# Side-chain swaps in a minibinder for a SciE type virulence protein

The target is a SciE type virulence protein from Acetobacteraceae.

Target sequence: MPEFLDGATENMRLVLAALVALREGDAAEAARLSAAAEGARPHVAGRAAGVAFDDFRDADDLCAGFFEVLTSTGKYFWIPTERVDSIEFHAPKRARDPMWRRASMSVRNGPDGEVYIPAIYGNDDPALADQLKLGRATDWVGDPVVRGVGQHLYLVGEEAVGAMDLTTLEFDEGASPA

Starting minibinder: MRDPRETQQYVLRGFKDSDDPELREKATQFIAKLRERGIDIDDPDFFEKALDAFDEVAEELGLTDENGYLFDEDSRR

Backbone model:
Amino acid sequence: MPEFLDGATENMRLVLAALVALREGDAAEAARLSAAAEGARPHVAGRAAGVAFDDFRDADDLCAGFFEVLTSTGKYFWIPTERVDSIEFHAPKRARDPMWRRASMSVRNGPDGEVYIPAIYGNDDPALADQLKLGRATDWVGDPVVRGVGQHLYLVGEEAVGAMDLTTLEFDEGASPA
Amino acid sequence: MRDPRETQQYVLRGFKDSDDPELREKATQFIAKLRERGIDIDDPDFFEKALDAFDEVAEELGLTDENGYLFDEDSRR
Repeated sequence: MPEFLDGATENMRLVLAALVALREGDAAEAARLSAAAEGARPHVAGRAAGVAFDDFRDADDLCAGFFEVLTSTGKYFWIPTERVDSIEFHAPKRARDPMWRRASMSVRNGPDGEVYIPAIYGNDDPALADQLKLGRATDWVGDPVVRGVGQHLYLVGEEAVGAMDLTTLEFDEGASPA
Repeated sequence: MRDPRETQQYVLRGFKDSDDPELREKATQFIAKLRERGIDIDDPDFFEKALDAFDEVAEELGLTDENGYLFDEDSRR
């Protein structure tokens, strides 16, 4: 169970409910909750390596509105995208880095610090190809709730960018609901 | 959805049971090296305990490429 800075956002609560519905095999309810979660997702503009975008989300329907964030002490947070001021992803130098990108994250009215951001989706299918397990490729499963496997893929405006290709993200203040 | 702190365990366990015998051997050696360092693959605190040890074992076994990625060029297929 993740931790939250100031409690779960509406997007996060709907994502948690959608995850429960998927686990229980209720595909129709999961689809309804996933669509509601996207409707509650704030759109955040900013720059990626200095290039402007008008919205930023993860391409996975149930990770779209927040970053998963790990600390070196083993804590696991969901940080809503609208709370992020900036992320500087450090160049990969260690064997673990393709699994969790090391980054300096600044949270608006919150903490600044070094974090680890998962680069590989947690949708564990025992039949996944080895390249997907290692995050060398990305694929998609599920319909209508689309879940990623392999390397996280982000939608930076209309451009798809893999987690291993991110360098800097700067987010404008004042995100609005979708 | 798997807890993202468990990614290394997921990869190692998956490769230990891989159809590729080279990956099975590499993963088996990796797990044994972690155990030599006192880190059990099933430890509930694996993430923080193995944070540095994982990299050290990967280097010791020669399993990283020039960019630091695991299981070299052949394992990336």

Every structure and binding change here is computed, reflecting a model's assessment of each variant's interface rather than a measurement.

## 1. P4T and F71L

The starting design is our first reference. Its loop residues P4 and F71 both touch the target: P4 rests against L70, Y76 and P118, and F71 against L134.

Predicted binding by the P4T/F71L variant trails that of the reference. T4 loses target L70, and L71 leaves L134 and only grazes R136. Either loss of nonpolar contact could be responsible.

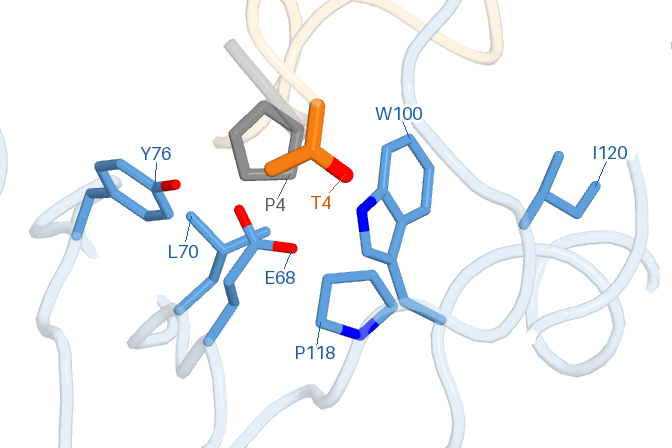
P4T near target L70, Y76 and P118, with the old side chain gray, the new one orange and target residues blue. In every panel, a dashed line is a polar contact in that particular model; the text goes by what most predictions agree on, which may be fewer bonds.

## 2. R5Y and R77N

Binder R5 lies against target L70 and Y76 and hydrogen bonds to the G74 backbone. R77, at the binder's tail, has no lasting contact.

Introducing R5Y and R77N is expected to lower binding sharply. Y5 adds hydrogen bonds to the target backbone at K75 and Y76, N77 brushes Q131, and binder F47 loses target G74. The added bonds make this drop hard to explain from contacts.

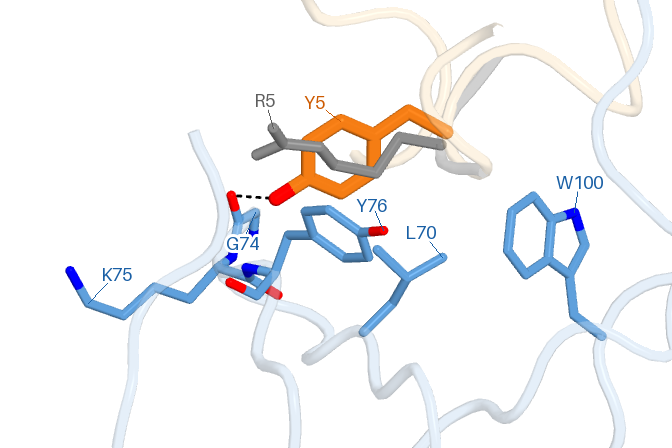
R5Y beside target L70, G74, K75 and Y76.

## 3. R5L and F54Y

This variant replaces R5 with leucine and adds a hydroxyl to F54, a helix 3 residue that sits against target A95 and M99.

From what the model predicts, the pair likely diminishes binding. L5 cannot make arginine's hydrogen bond to target G74. Y54 trades target M99 for R96 and W100, while binder T7 loses M99 and W100. The extra hydroxyl may disturb this hydrophobic patch.

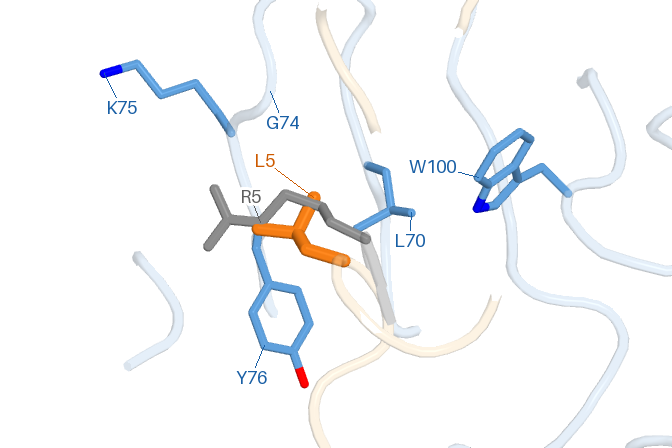
R5L beside target L70, G74 and Y76.

## 4. F47D and Y69F

Binder F47, in helix 3, nestles against target L70, G74 and W100. Loop residue Y69 touches target P98.

The F47D/Y69F variant is predicted to bind much worse. F69 reaches further, to target R136 and M164, but D47 makes no steady contact. A short, charged side chain is a poor substitute for a ring on this greasy surface, making F47D the likelier cause.

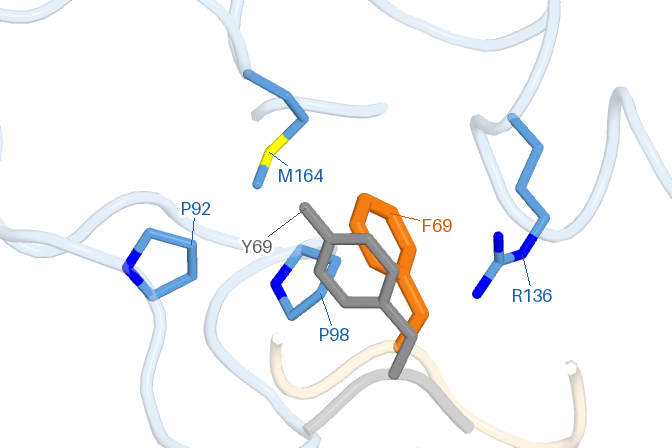
Y69F among target P92, P98, R136 and M164.

## 5. Y10E and A58I

In the binder's first helix, Y10 lies against target D124 and K133. A58, in helix 3, just reaches target A95.

The computed effect of Y10E and A58I on binding is strongly negative. I58 makes firmer contact with A95, but E10 loses K133 and barely meets D124. Removing a broad ring and placing a negative charge near an aspartate could both hurt.

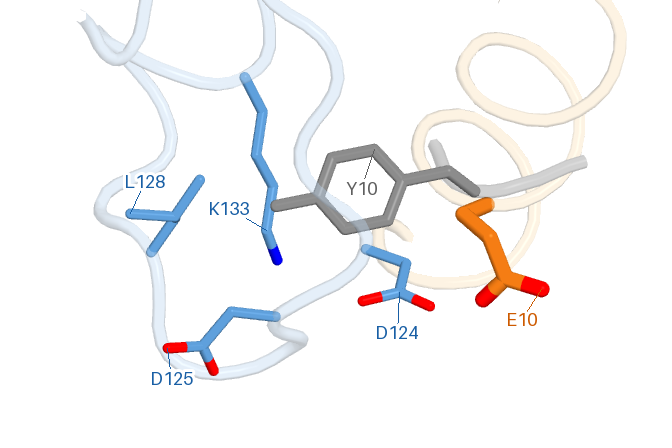
Y10E near target D124, D125, L128 and K133.

## 6. R2Q and R5Y

Binder R2 forms a salt bridge with target D124 and hydrogen bonds to the backbone of Y121 and G122. R5 holds the target's G74 backbone.

Modelled binding by the R2Q/R5Y variant falls far below that of the reference. Q2 stays beside the target loop but loses the salt bridge and hydrogen bonds, a plausible cost. Y5 again gains backbone bonds while binder F47 loses target G74, so tyrosine may also share the blame.

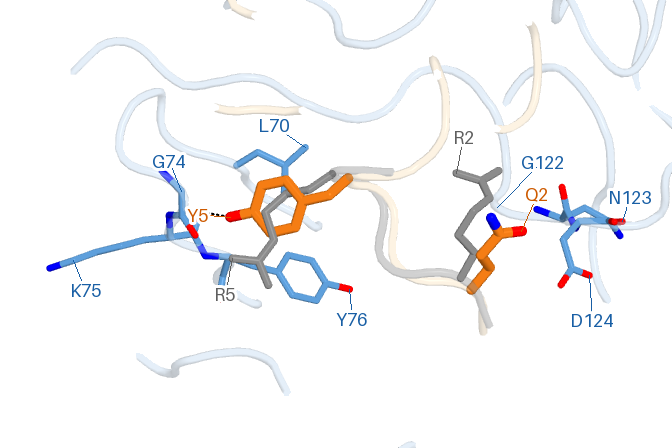
R2Q and R5Y with target G122, N123, D124, L70, G74 and Y76.

## 7. F15Y and D55N

Binder F15, in helix 1, contacts target D130, K133 and L134. D55, in helix 3, pairs with the charges of target R94 and R96 and hydrogen bonds to the backbone of A95 and R96.

Introducing F15Y and D55N is predicted to raise binding, and this variant becomes the reference. Y15 adds a hydrogen bond to the target's D130 backbone. N55 gives up the salt bridges but keeps the backbone bonds, and binder E59 now pairs with R94. Those backbone bonds may matter more than charge at position 55.

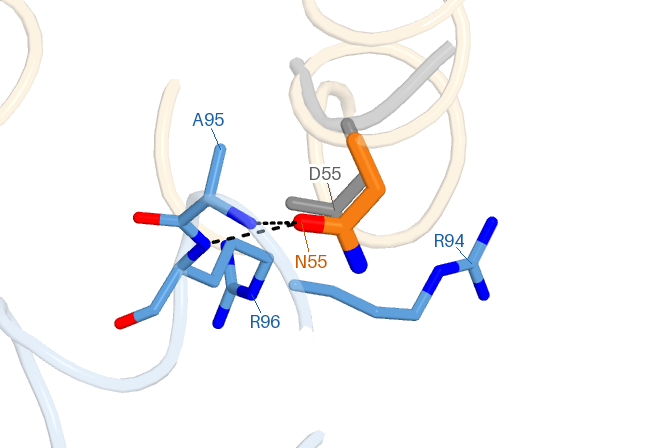
D55N against target R94, A95 and R96.

## 8. L51E and N55L

Binder L51 leans on target S72 and R96. One helical turn away, N55 holds the target backbone at A95 and R96.

The model predicts that L51E with N55L greatly diminishes binding. E51 gains a salt bridge to target R94 and a hydrogen bond to Y116, but binder E59 loses R94. Leucine has no polar group to continue N55's backbone bonds, which may be the larger loss.

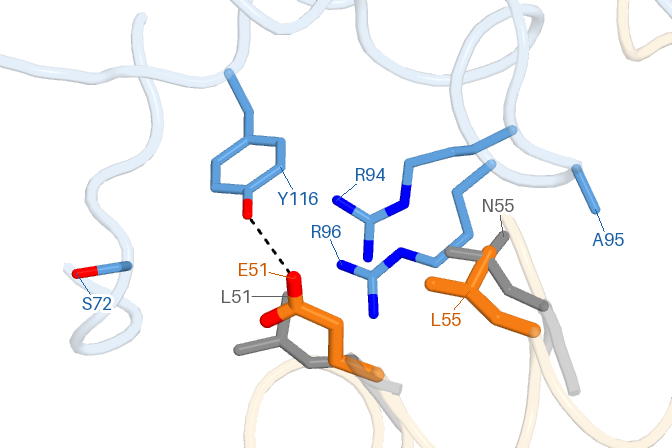
L51E and N55L near target S72, R94, A95, R96 and Y116.

## 9. M1Q and G14V

Binder M1 touches target L19. G14, in helix 1, has no side chain and hardly reaches target K133.

The M1Q/G14V variant is predicted to bind better and takes over as the reference. Q1 meets target G122 and hydrogen bonds to R147. V14 settles against target D130, K133 and L134, plausibly filling space that glycine left empty. Binder Q8 also gains a hydrogen bond to target R96. Either swap could be driving the gain.

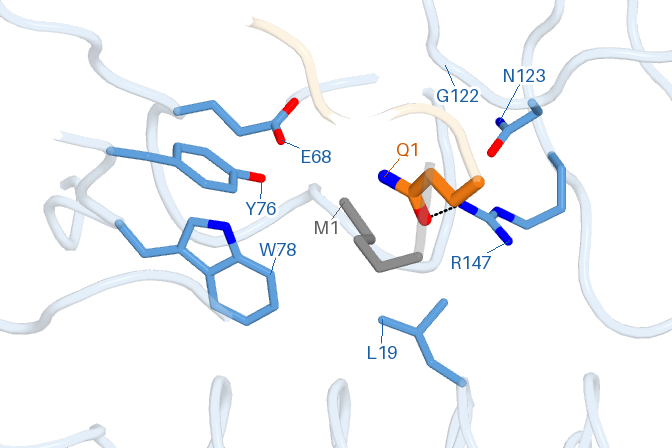
M1Q with target L19, G122, N123 and R147.

## 10. Y15F and N67K

Binder Y15 now contacts target L134 and hydrogen bonds to R136. Loop residue N67 skims target P92, K93, P98 and M164.

The predicted effect of Y15F and N67K is positive, so both carry into the new reference. F15 keeps L134 without the hydrogen bond, and K67 makes only glancing contacts, now including target R94 and D97. The contacts don't explain the gain, though the hydroxyl at position 15 appears dispensable.

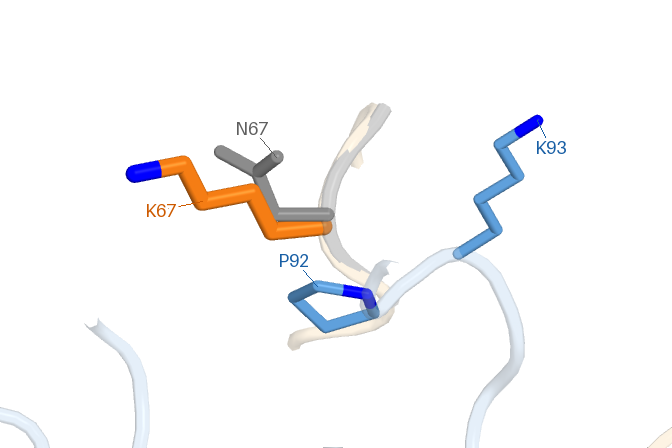
N67K near target P92 and K93.

## 11. Q1K and F47W

In this reference, Q1 only brushes target G122, N123 and R147. F47 sits against target L70, G74, W100 and Y116, with its backbone hydrogen bonded to R96.

Computed binding by the Q1K/F47W variant lags far behind the reference. K1 barely meets G122. W47 gains a hydrogen bond to the target's T71 backbone but loses G74 and the bond to R96, and binder R2 loses its bond to Y121. Since aspartate also fared badly, this site may need a ring of about phenylalanine's size.

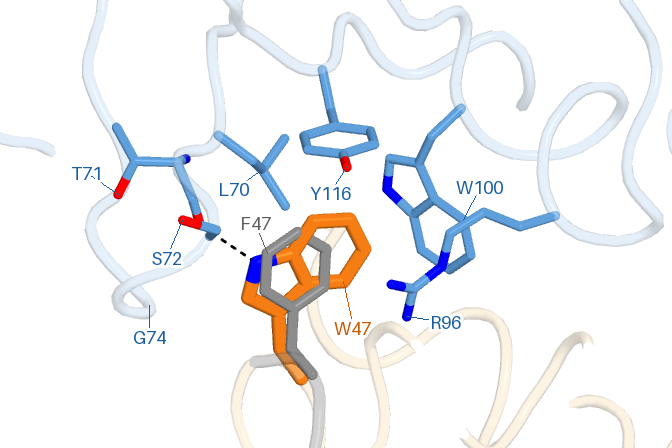
F47W among target L70, T71, G74, R96, W100 and Y116.

## 12. T7F and K67L

Binder T7, in helix 1, tucks against target M99 and W100, while K67 lightly touches the target loop around P92.

Introducing T7F and K67L is expected to lower binding substantially. F7 trades target W100 for I120, and L67 meets A95. The binder shifts, with its Y10 losing target K133 and its V11 losing M99. The ring may be too bulky for threonine's place.

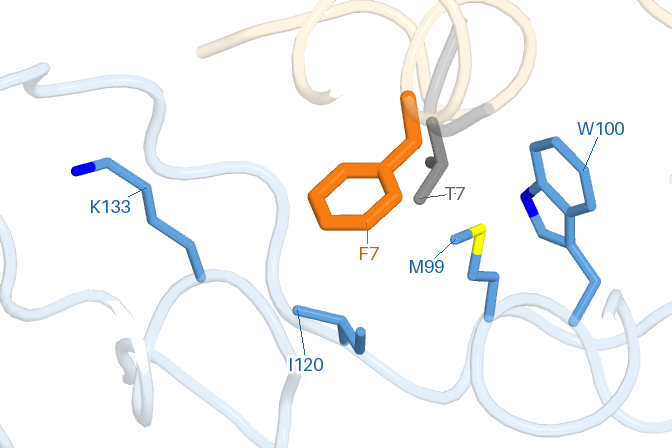
T7F with target M99, W100, I120 and K133.

## 13. R2Y and F47Q

Binder R2 grips the target loop from Y121 to D124, and F47 covers the patch around target L70 and W100.

The model predicts that R2Y with F47Q weakens binding severely. It cannot place the binder with confidence, so no new contacts can be read. Removing a salt bridge and a hydrophobic anchor together may leave too little to fix its position.

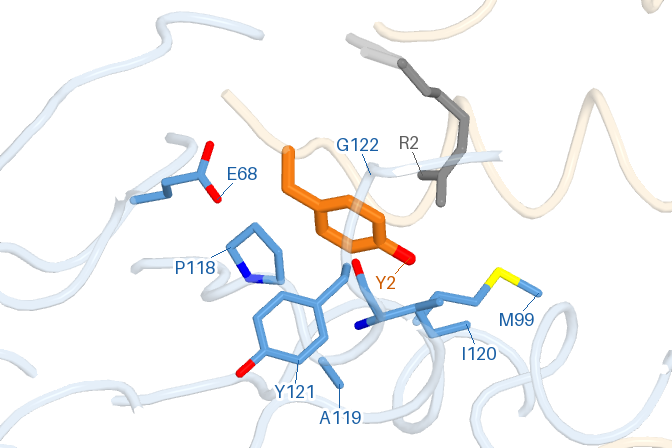
R2Y near target I120, Y121 and G122, with the variant laid onto the reference's pose.

## 14. Q8R and E59A

Binder Q8, in helix 1, hydrogen bonds to target R96 and lies against M99 and W100. E59 forms a salt bridge with target R94.

The Q8R/E59A variant is predicted to bind worse. R8 loses R96, A59 has no steady contact, and the binder shifts. Both swaps make the binder more positive near the target's arginines, which may be unfavorable.

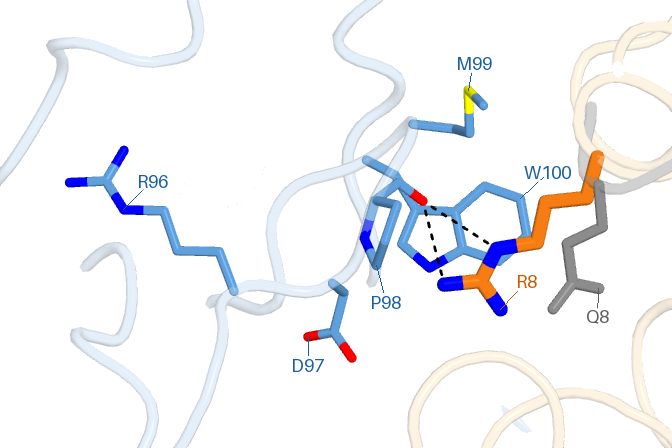
Q8R near target R96, M99 and W100.

## 15. Q8H and A50G

Here histidine replaces Q8, the partner of target R96, and glycine replaces A50, a helix 3 residue that barely reaches the same arginine.

The modelled effect on binding is strongly negative. H8 keeps the packing but not the hydrogen bond, G50 makes no lasting contact, and binder F47 loses its backbone bond to R96. A weaker hold on R96 could explain this, as could glycine loosening the helix.

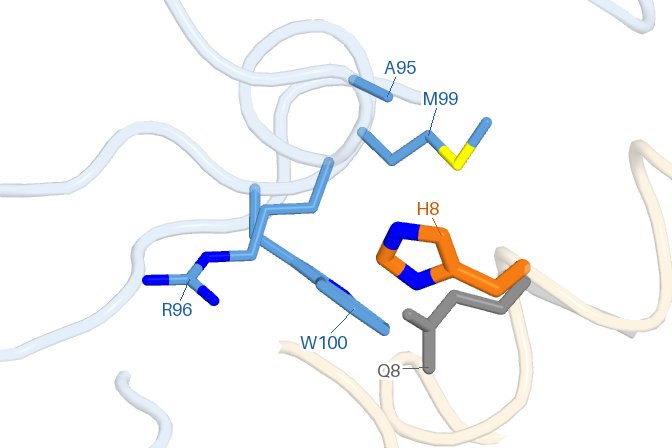
Q8H beside target R96, M99 and W100.

## What this target wants

The best design is variant 10, which carries M1Q, G14V, D55N and N67K, with position 15 back to phenylalanine. Its interface is confidently modelled, and its predicted binding is far better than the starting design's.

Final minibinder: QRDPRETQQYVLRVFKDSDDPELREKATQFIAKLRERGIDIDDPDFFEKALDAFNEVAEELGLTDEKGYLFDEDSRR

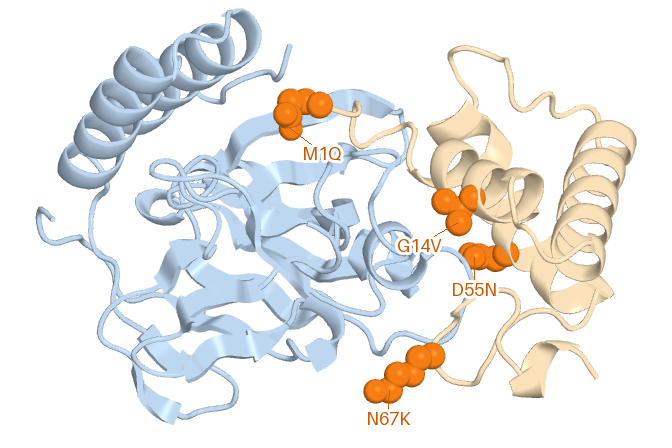
The final complex, with the target pale blue, the binder pale orange and the side chains that differ from the start as orange spheres.

Because the swaps came in pairs, preferences at single positions remain inferences. The predictions favor snug packing on the target's L70, M99 and W100 patch, using binder P4, a compact T7, and phenylalanines at 47 and 54. Around target K133 and L134, they favor a ring at 10, valine at 14 and phenylalanine at 15.

Among polar contacts, they favor arginine at 2 for target D124 and at 5 for the G74 backbone. The target's R94 to R96 loop seems best served by binder Q8, a nonpolar L51, a hydrogen-bonding N55 and an acidic E59.

The predictions argue against extra bulk at 7 or 47, an acid at 10 or 47, tyrosine at 5, and swaps that remove the hydrogen bonds made from 2, 8 or 55.